# Side-chain preferences of a nanobody designed against a LuxR family regulator

The target, a LuxR family transcriptional regulator from Gammaproteobacteria: MCQQHWQQQPLRLAESAQPSQELRTWVEQAIQSFGAQRLSPREQEITALLIQGLDSQEIADALAISHGTVKNHRKRIYAQLHVSSLSELFQLFLNHLIGAAAD

The starting nanobody (VHH): ELQLVESGGGLVQAGGSLTVSCAASGDTISNMTVGWSRQAPGKERELVAEIYFNGAIDYADTVKGRFTISRDNAKNTLYLQMNSLKPEDTAMYYCAALNVLFAENIKRHWGQGTQVTVSG

The site is largely helical. It combines nonpolar target residues (V27, I31, P41, A48, L49) with charged ones (R24, E28, R42, E45) and the glutamines Q32, Q44 and Q52. The nanobody meets it mainly through CDR2 and CDR3, while T33 of CDR1 hydrogen-bonds to target E45. Numbering runs sequentially along each chain and follows no antibody scheme. All structures and binding effects described here are computed, and none is measured.

1. F53M, in CDR2, comes out behind the starting design in the prediction. The phenylalanine lies against target I31, Q32, Q44, E45 and A48, and its backbone hydrogen-bonds to Q32. Methionine keeps only the packing against Q32, which suggests that a slim, flexible chain cannot cover the surface a ring does.

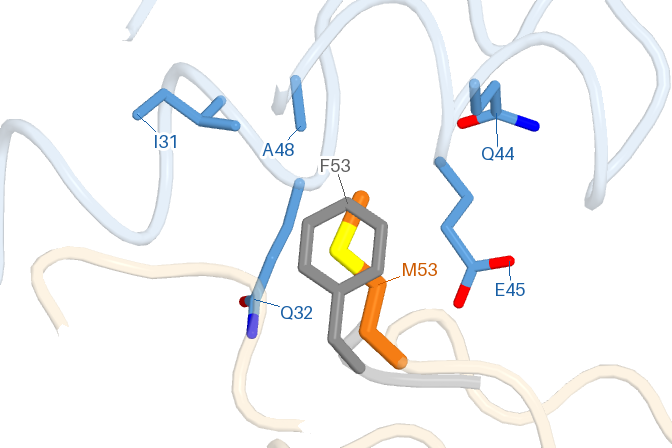
F53M beside target I31, Q32, Q44, E45 and A48, with the old side chain gray, the new one orange and target residues blue. Throughout, dashed lines are the polar contacts of just the one model drawn; only those that persist from model to model count as bonds in the text.

2. The predicted effect of V100Y, in CDR3, is strongly negative. Valine rests on target E45 and L49, whereas tyrosine rests on A48 and L49, keeping the backbone hydrogen bond to Q52. Neighbouring binder L101 also loses contact with target Q32, so the larger residue may displace the loop.

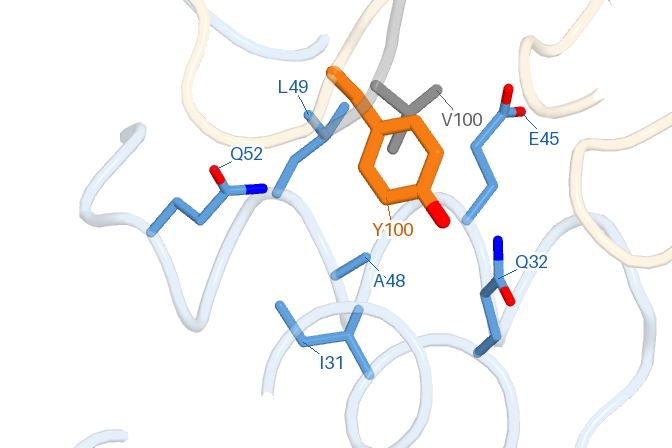
V100Y with target E45, A48, L49 and Q52.

3. Y52K, in CDR2, has a negative predicted effect. Tyrosine packs against target P41, R42 and E45. Lysine retains P41 and forms a salt bridge with E45, but brings its positive charge near R42. In CDR3, A103 gains contact with target Q52 while F102 loses target V27. Repulsion and lost packing plausibly outweigh the salt bridge.

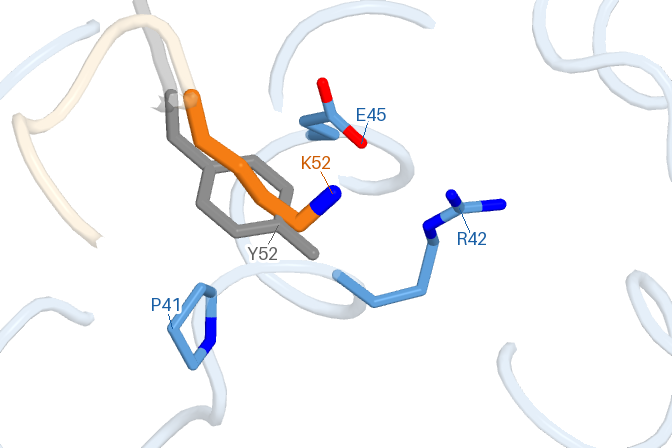
Y52K among target P41, R42 and E45.

4. The CDR3 mutant L101K falls behind in the prediction, leaving the starting design as the running best. Leucine spans target E28, I31 and Q32, but lysine touches only E28 and forms no salt bridge with it. Nonpolar contact with I31 seems more useful here than an opposite charge beside E28.

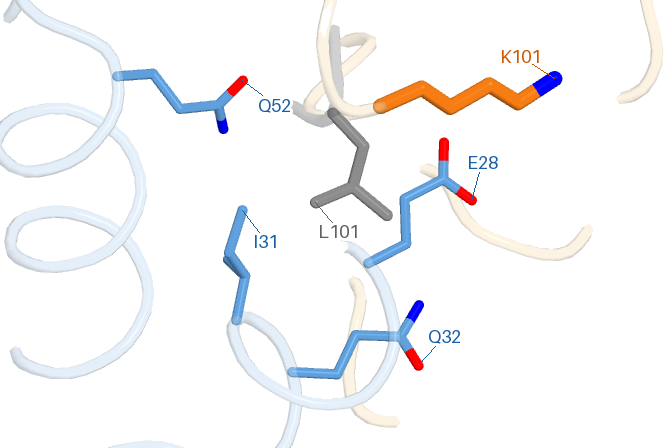
L101K near target E28, I31 and Q32.

5. Y52F comes out ahead in the prediction and becomes the running best. With its hydroxyl removed, the CDR2 ring still lies against target P41, R42 and E45. The hydroxyl thus appears dispensable, although the unchanged contacts do not explain the gain.

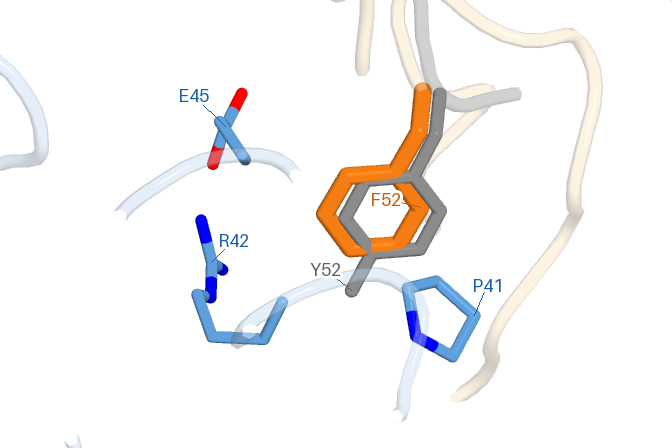
Y52F against target P41, R42 and E45.

6. For L98F, in CDR3, the predicted effect is negative. Leucine packs against target A62, and phenylalanine reaches L49 and L63 as well. However, binder F53 loses its backbone hydrogen bond to target Q32. Making room for the ring may shift the nanobody, so that added local contact has a cost elsewhere.

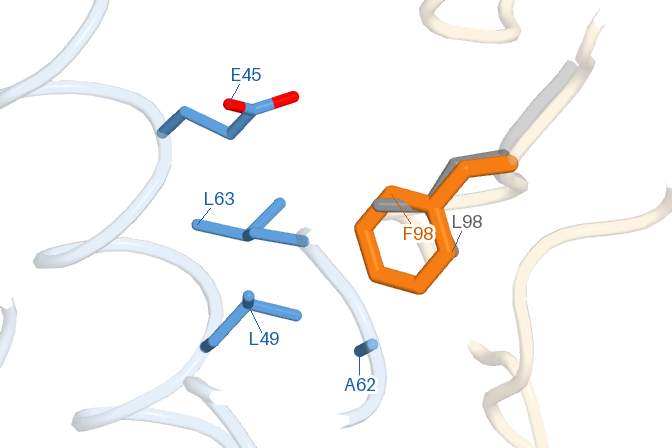
L98F with target L49, A62 and L63.

7. R108K, also in CDR3, has a positive predicted effect and joins Y52F in the running best. Arginine holds its charge close to target R42. Lysine, though also positive, avoids that approach, and its backbone hydrogen-bonds to the backbone of target A62. Reduced repulsion is a likely contributor.

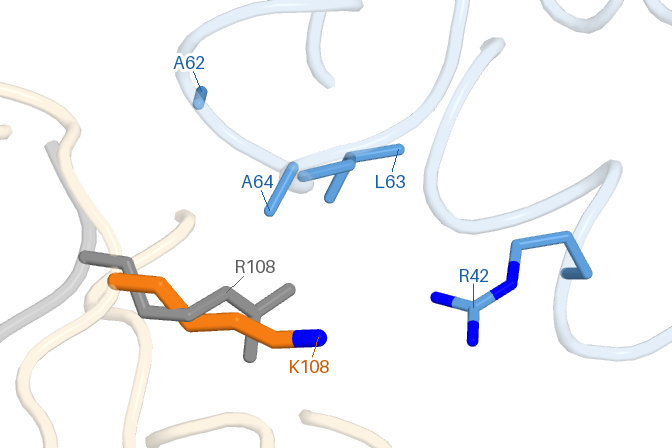
R108K alongside target R42, A62, L63 and A64.

8. A56R, in CDR2, comes out ahead in the prediction and is carried forward too. Alanine contacts only target P41. Arginine preserves that contact and adds hydrogen bonds to Q44 and to the backbone of the target loop residues A36 and L39. Its length and donor-rich tip appear to suit acceptors that alanine cannot reach.

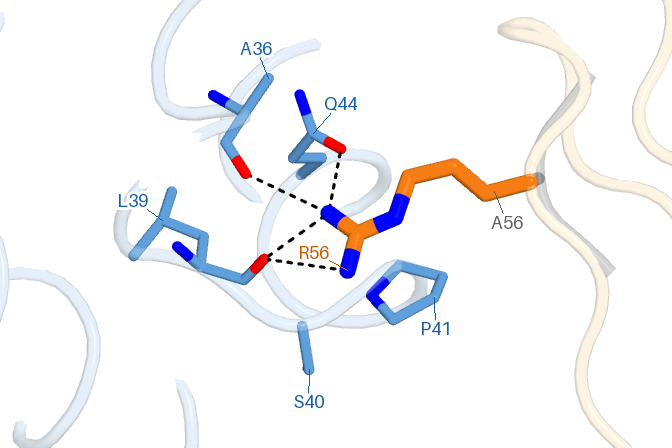
A56R with target A36, L39, P41 and Q44.

9. The predicted effect of K107R is essentially neutral, and the mutation is not kept. Either residue at this CDR3 position merely grazes target A62, consistent with a peripheral role.

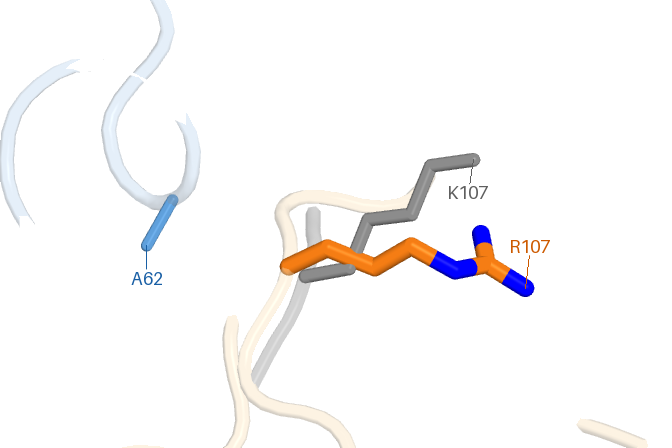
K107R next to target A62.

10. E50Q, in CDR2, trails the running best in the prediction. Glutamate forms a salt bridge with target R42, whereas glutamine hardly contacts it. Since the two side chains are similar in size, the missing negative charge is the probable cause.

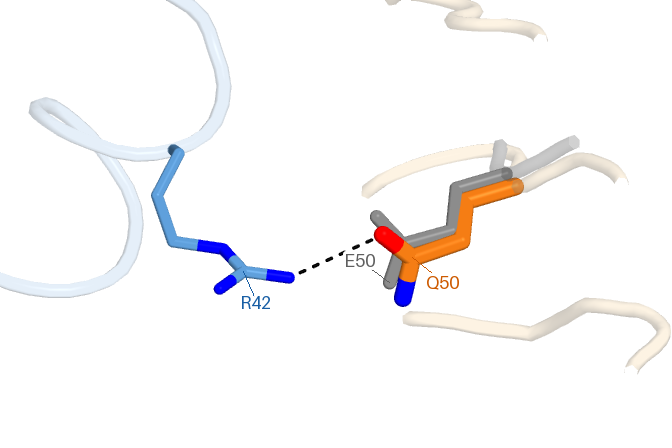
E50Q facing target R42.

11. L101D has a strongly negative predicted effect. The packing of leucine against target E28, I31 and Q32 disappears, and aspartate sets a negative charge beside E28. Binder F53 also loses its backbone hydrogen bond to Q32. As with lysine, a charged residue seems a poor substitute for leucine, and here repulsion probably adds to the cost.

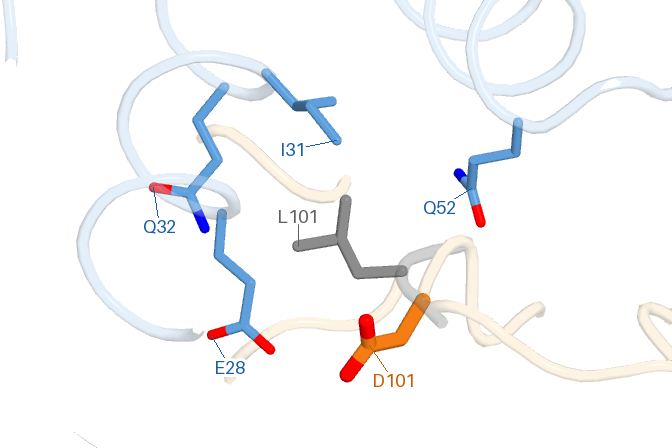
L101D beside target E28, I31 and Q32.

12. The CDR2 mutant N54V comes out far behind in the prediction. Asparagine lies against target Q32 and hydrogen-bonds to its backbone and to Q44. Valine touches Q32, P41 and Q44 but makes neither bond, and the backbone bond from binder F53 to Q32 is lost as well. A branched, nonpolar group may fit badly among these polar partners.

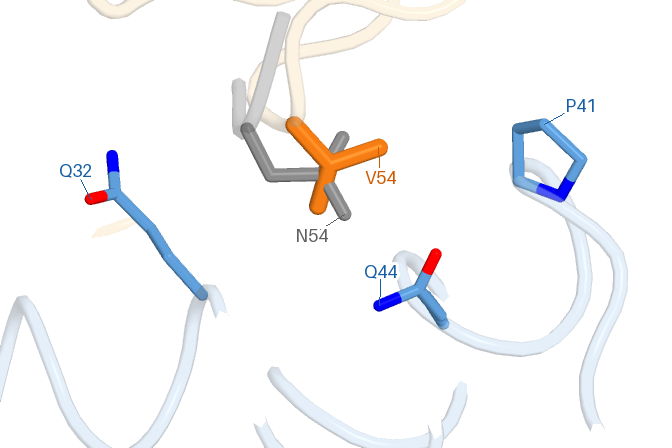
N54V among target Q32, P41 and Q44.

13. V100Y, now made on the Y52F/A56R/R108K background, again has a strongly negative predicted effect. Tyrosine once more trades target E45 for A48 while retaining L49 and Q52. This time binder R56 loses its hydrogen bonds to target L39 and Q44. A penalty on both backgrounds suggests that space at this position is limited.

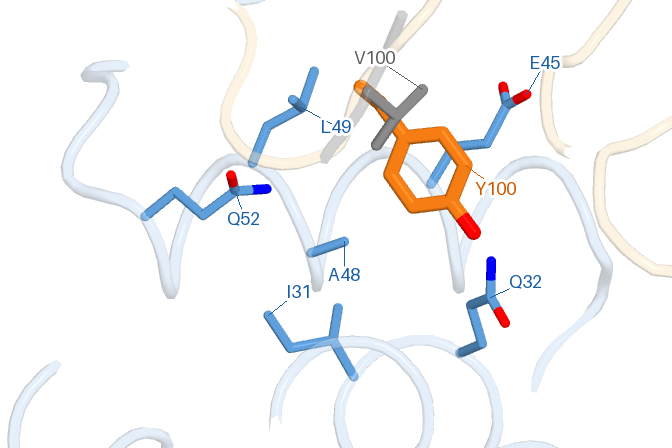
V100Y near target E45, A48, L49 and Q52.

14. N54S comes out about level in the prediction, so the running best stands. Serine only brushes target Q32 and Q44, giving up the hydrogen bonds of asparagine, and binder F53 again loses its backbone bond to Q32. Those losses alone therefore cannot account for N54V, whose penalty more likely reflects the shape or nonpolar character of valine.

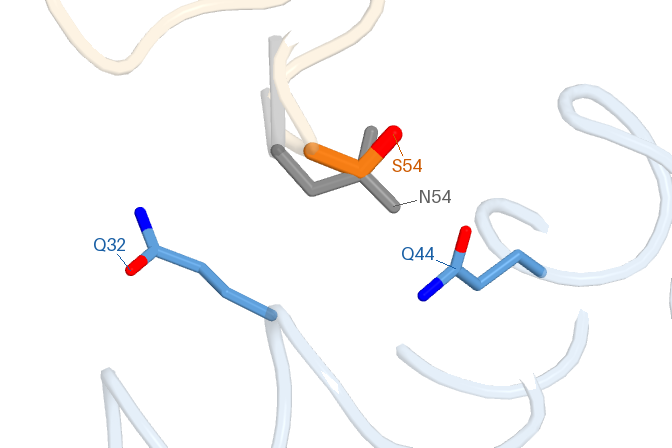
N54S with target Q32 and Q44.

15. F53G falls far behind in the prediction. Glycine retains the backbone hydrogen bond to target Q32 but none of the packing against I31, Q32, Q44, E45 and A48. Together with F53M, this points to the ring as the main contribution of the position.

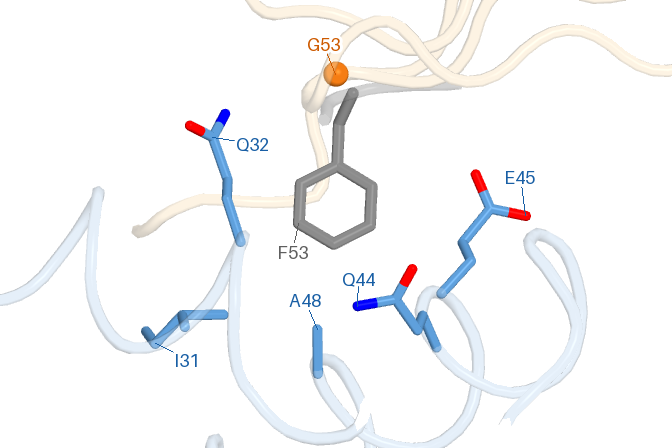
F53G alongside target I31, Q32, Q44, E45 and A48.

16. The predicted effect of L98E is negative. In the running best, leucine makes only glancing contact with target E45, A62 and L63. Glutamate puts a like charge near E45, and the repulsion presumably outweighs a new contact between binder I106 and target A62.

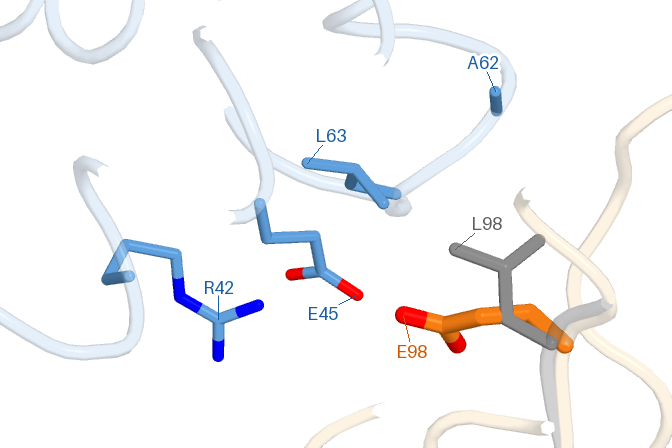
L98E near target R42, E45, A62 and L63.

17. V100T comes out behind in the prediction. Threonine keeps the contact with target L49 and the backbone hydrogen bond to Q52, but no longer packs against E45, and binder L101 loses target Q32. Because threonine closely matches valine in shape, the result suggests that nonpolar character matters here along with size.

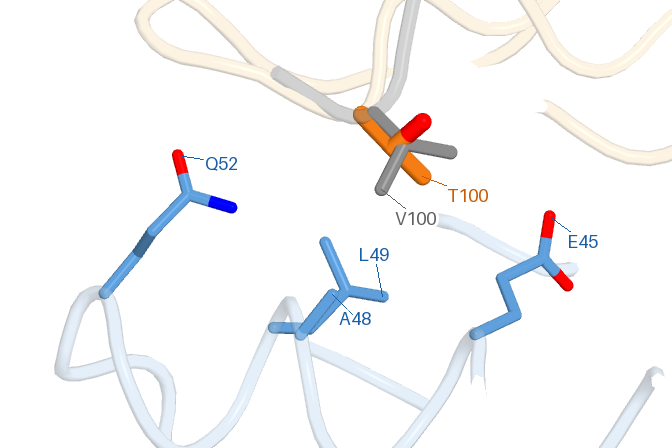
V100T beside target E45, A48, L49 and Q52.

The best design of the series is Y52F/A56R/R108K: ELQLVESGGGLVQAGGSLTVSCAASGDTISNMTVGWSRQAPGKERELVAEIFFNGRIDYADTVKGRFTISRDNAKNTLYLQMNSLKPEDTAMYYCAALNVLFAENIKKHWGQGTQVTVSG

It comes out far ahead of the starting design in the prediction, and its interface is modelled with confidence.

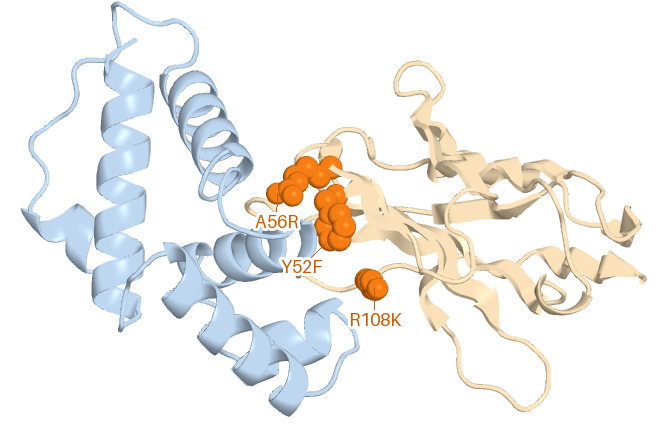
The final complex, with the target pale blue, the binder pale orange and the side chains of Y52F/A56R/R108K as orange spheres.

Against this target, the predictions favor a nonpolar core shared between CDR2 and CDR3. Binder positions 52 and 53 do best with phenylalanine, the first over target P41, R42 and E45 and the second reaching I31 and A48. Position 100 suits a compact valine against target L49, and position 101 a leucine against target I31. Binder T33, F102 and I106 also contribute contacts, although no mutant tests them.

Around that core, the predictions favor an acid at binder position 50 to pair with target R42, an arginine at 56 to reach the target's loop backbone, a small polar residue at 54, and lysine over arginine at 108. They argue against removing the ring at 53, adding bulk at 98 or 100, making 100 polar or 101 charged, and placing valine at 54. They also disfavor like charges close to target E28, R42 or E45, even where a salt bridge to a neighbouring residue is available.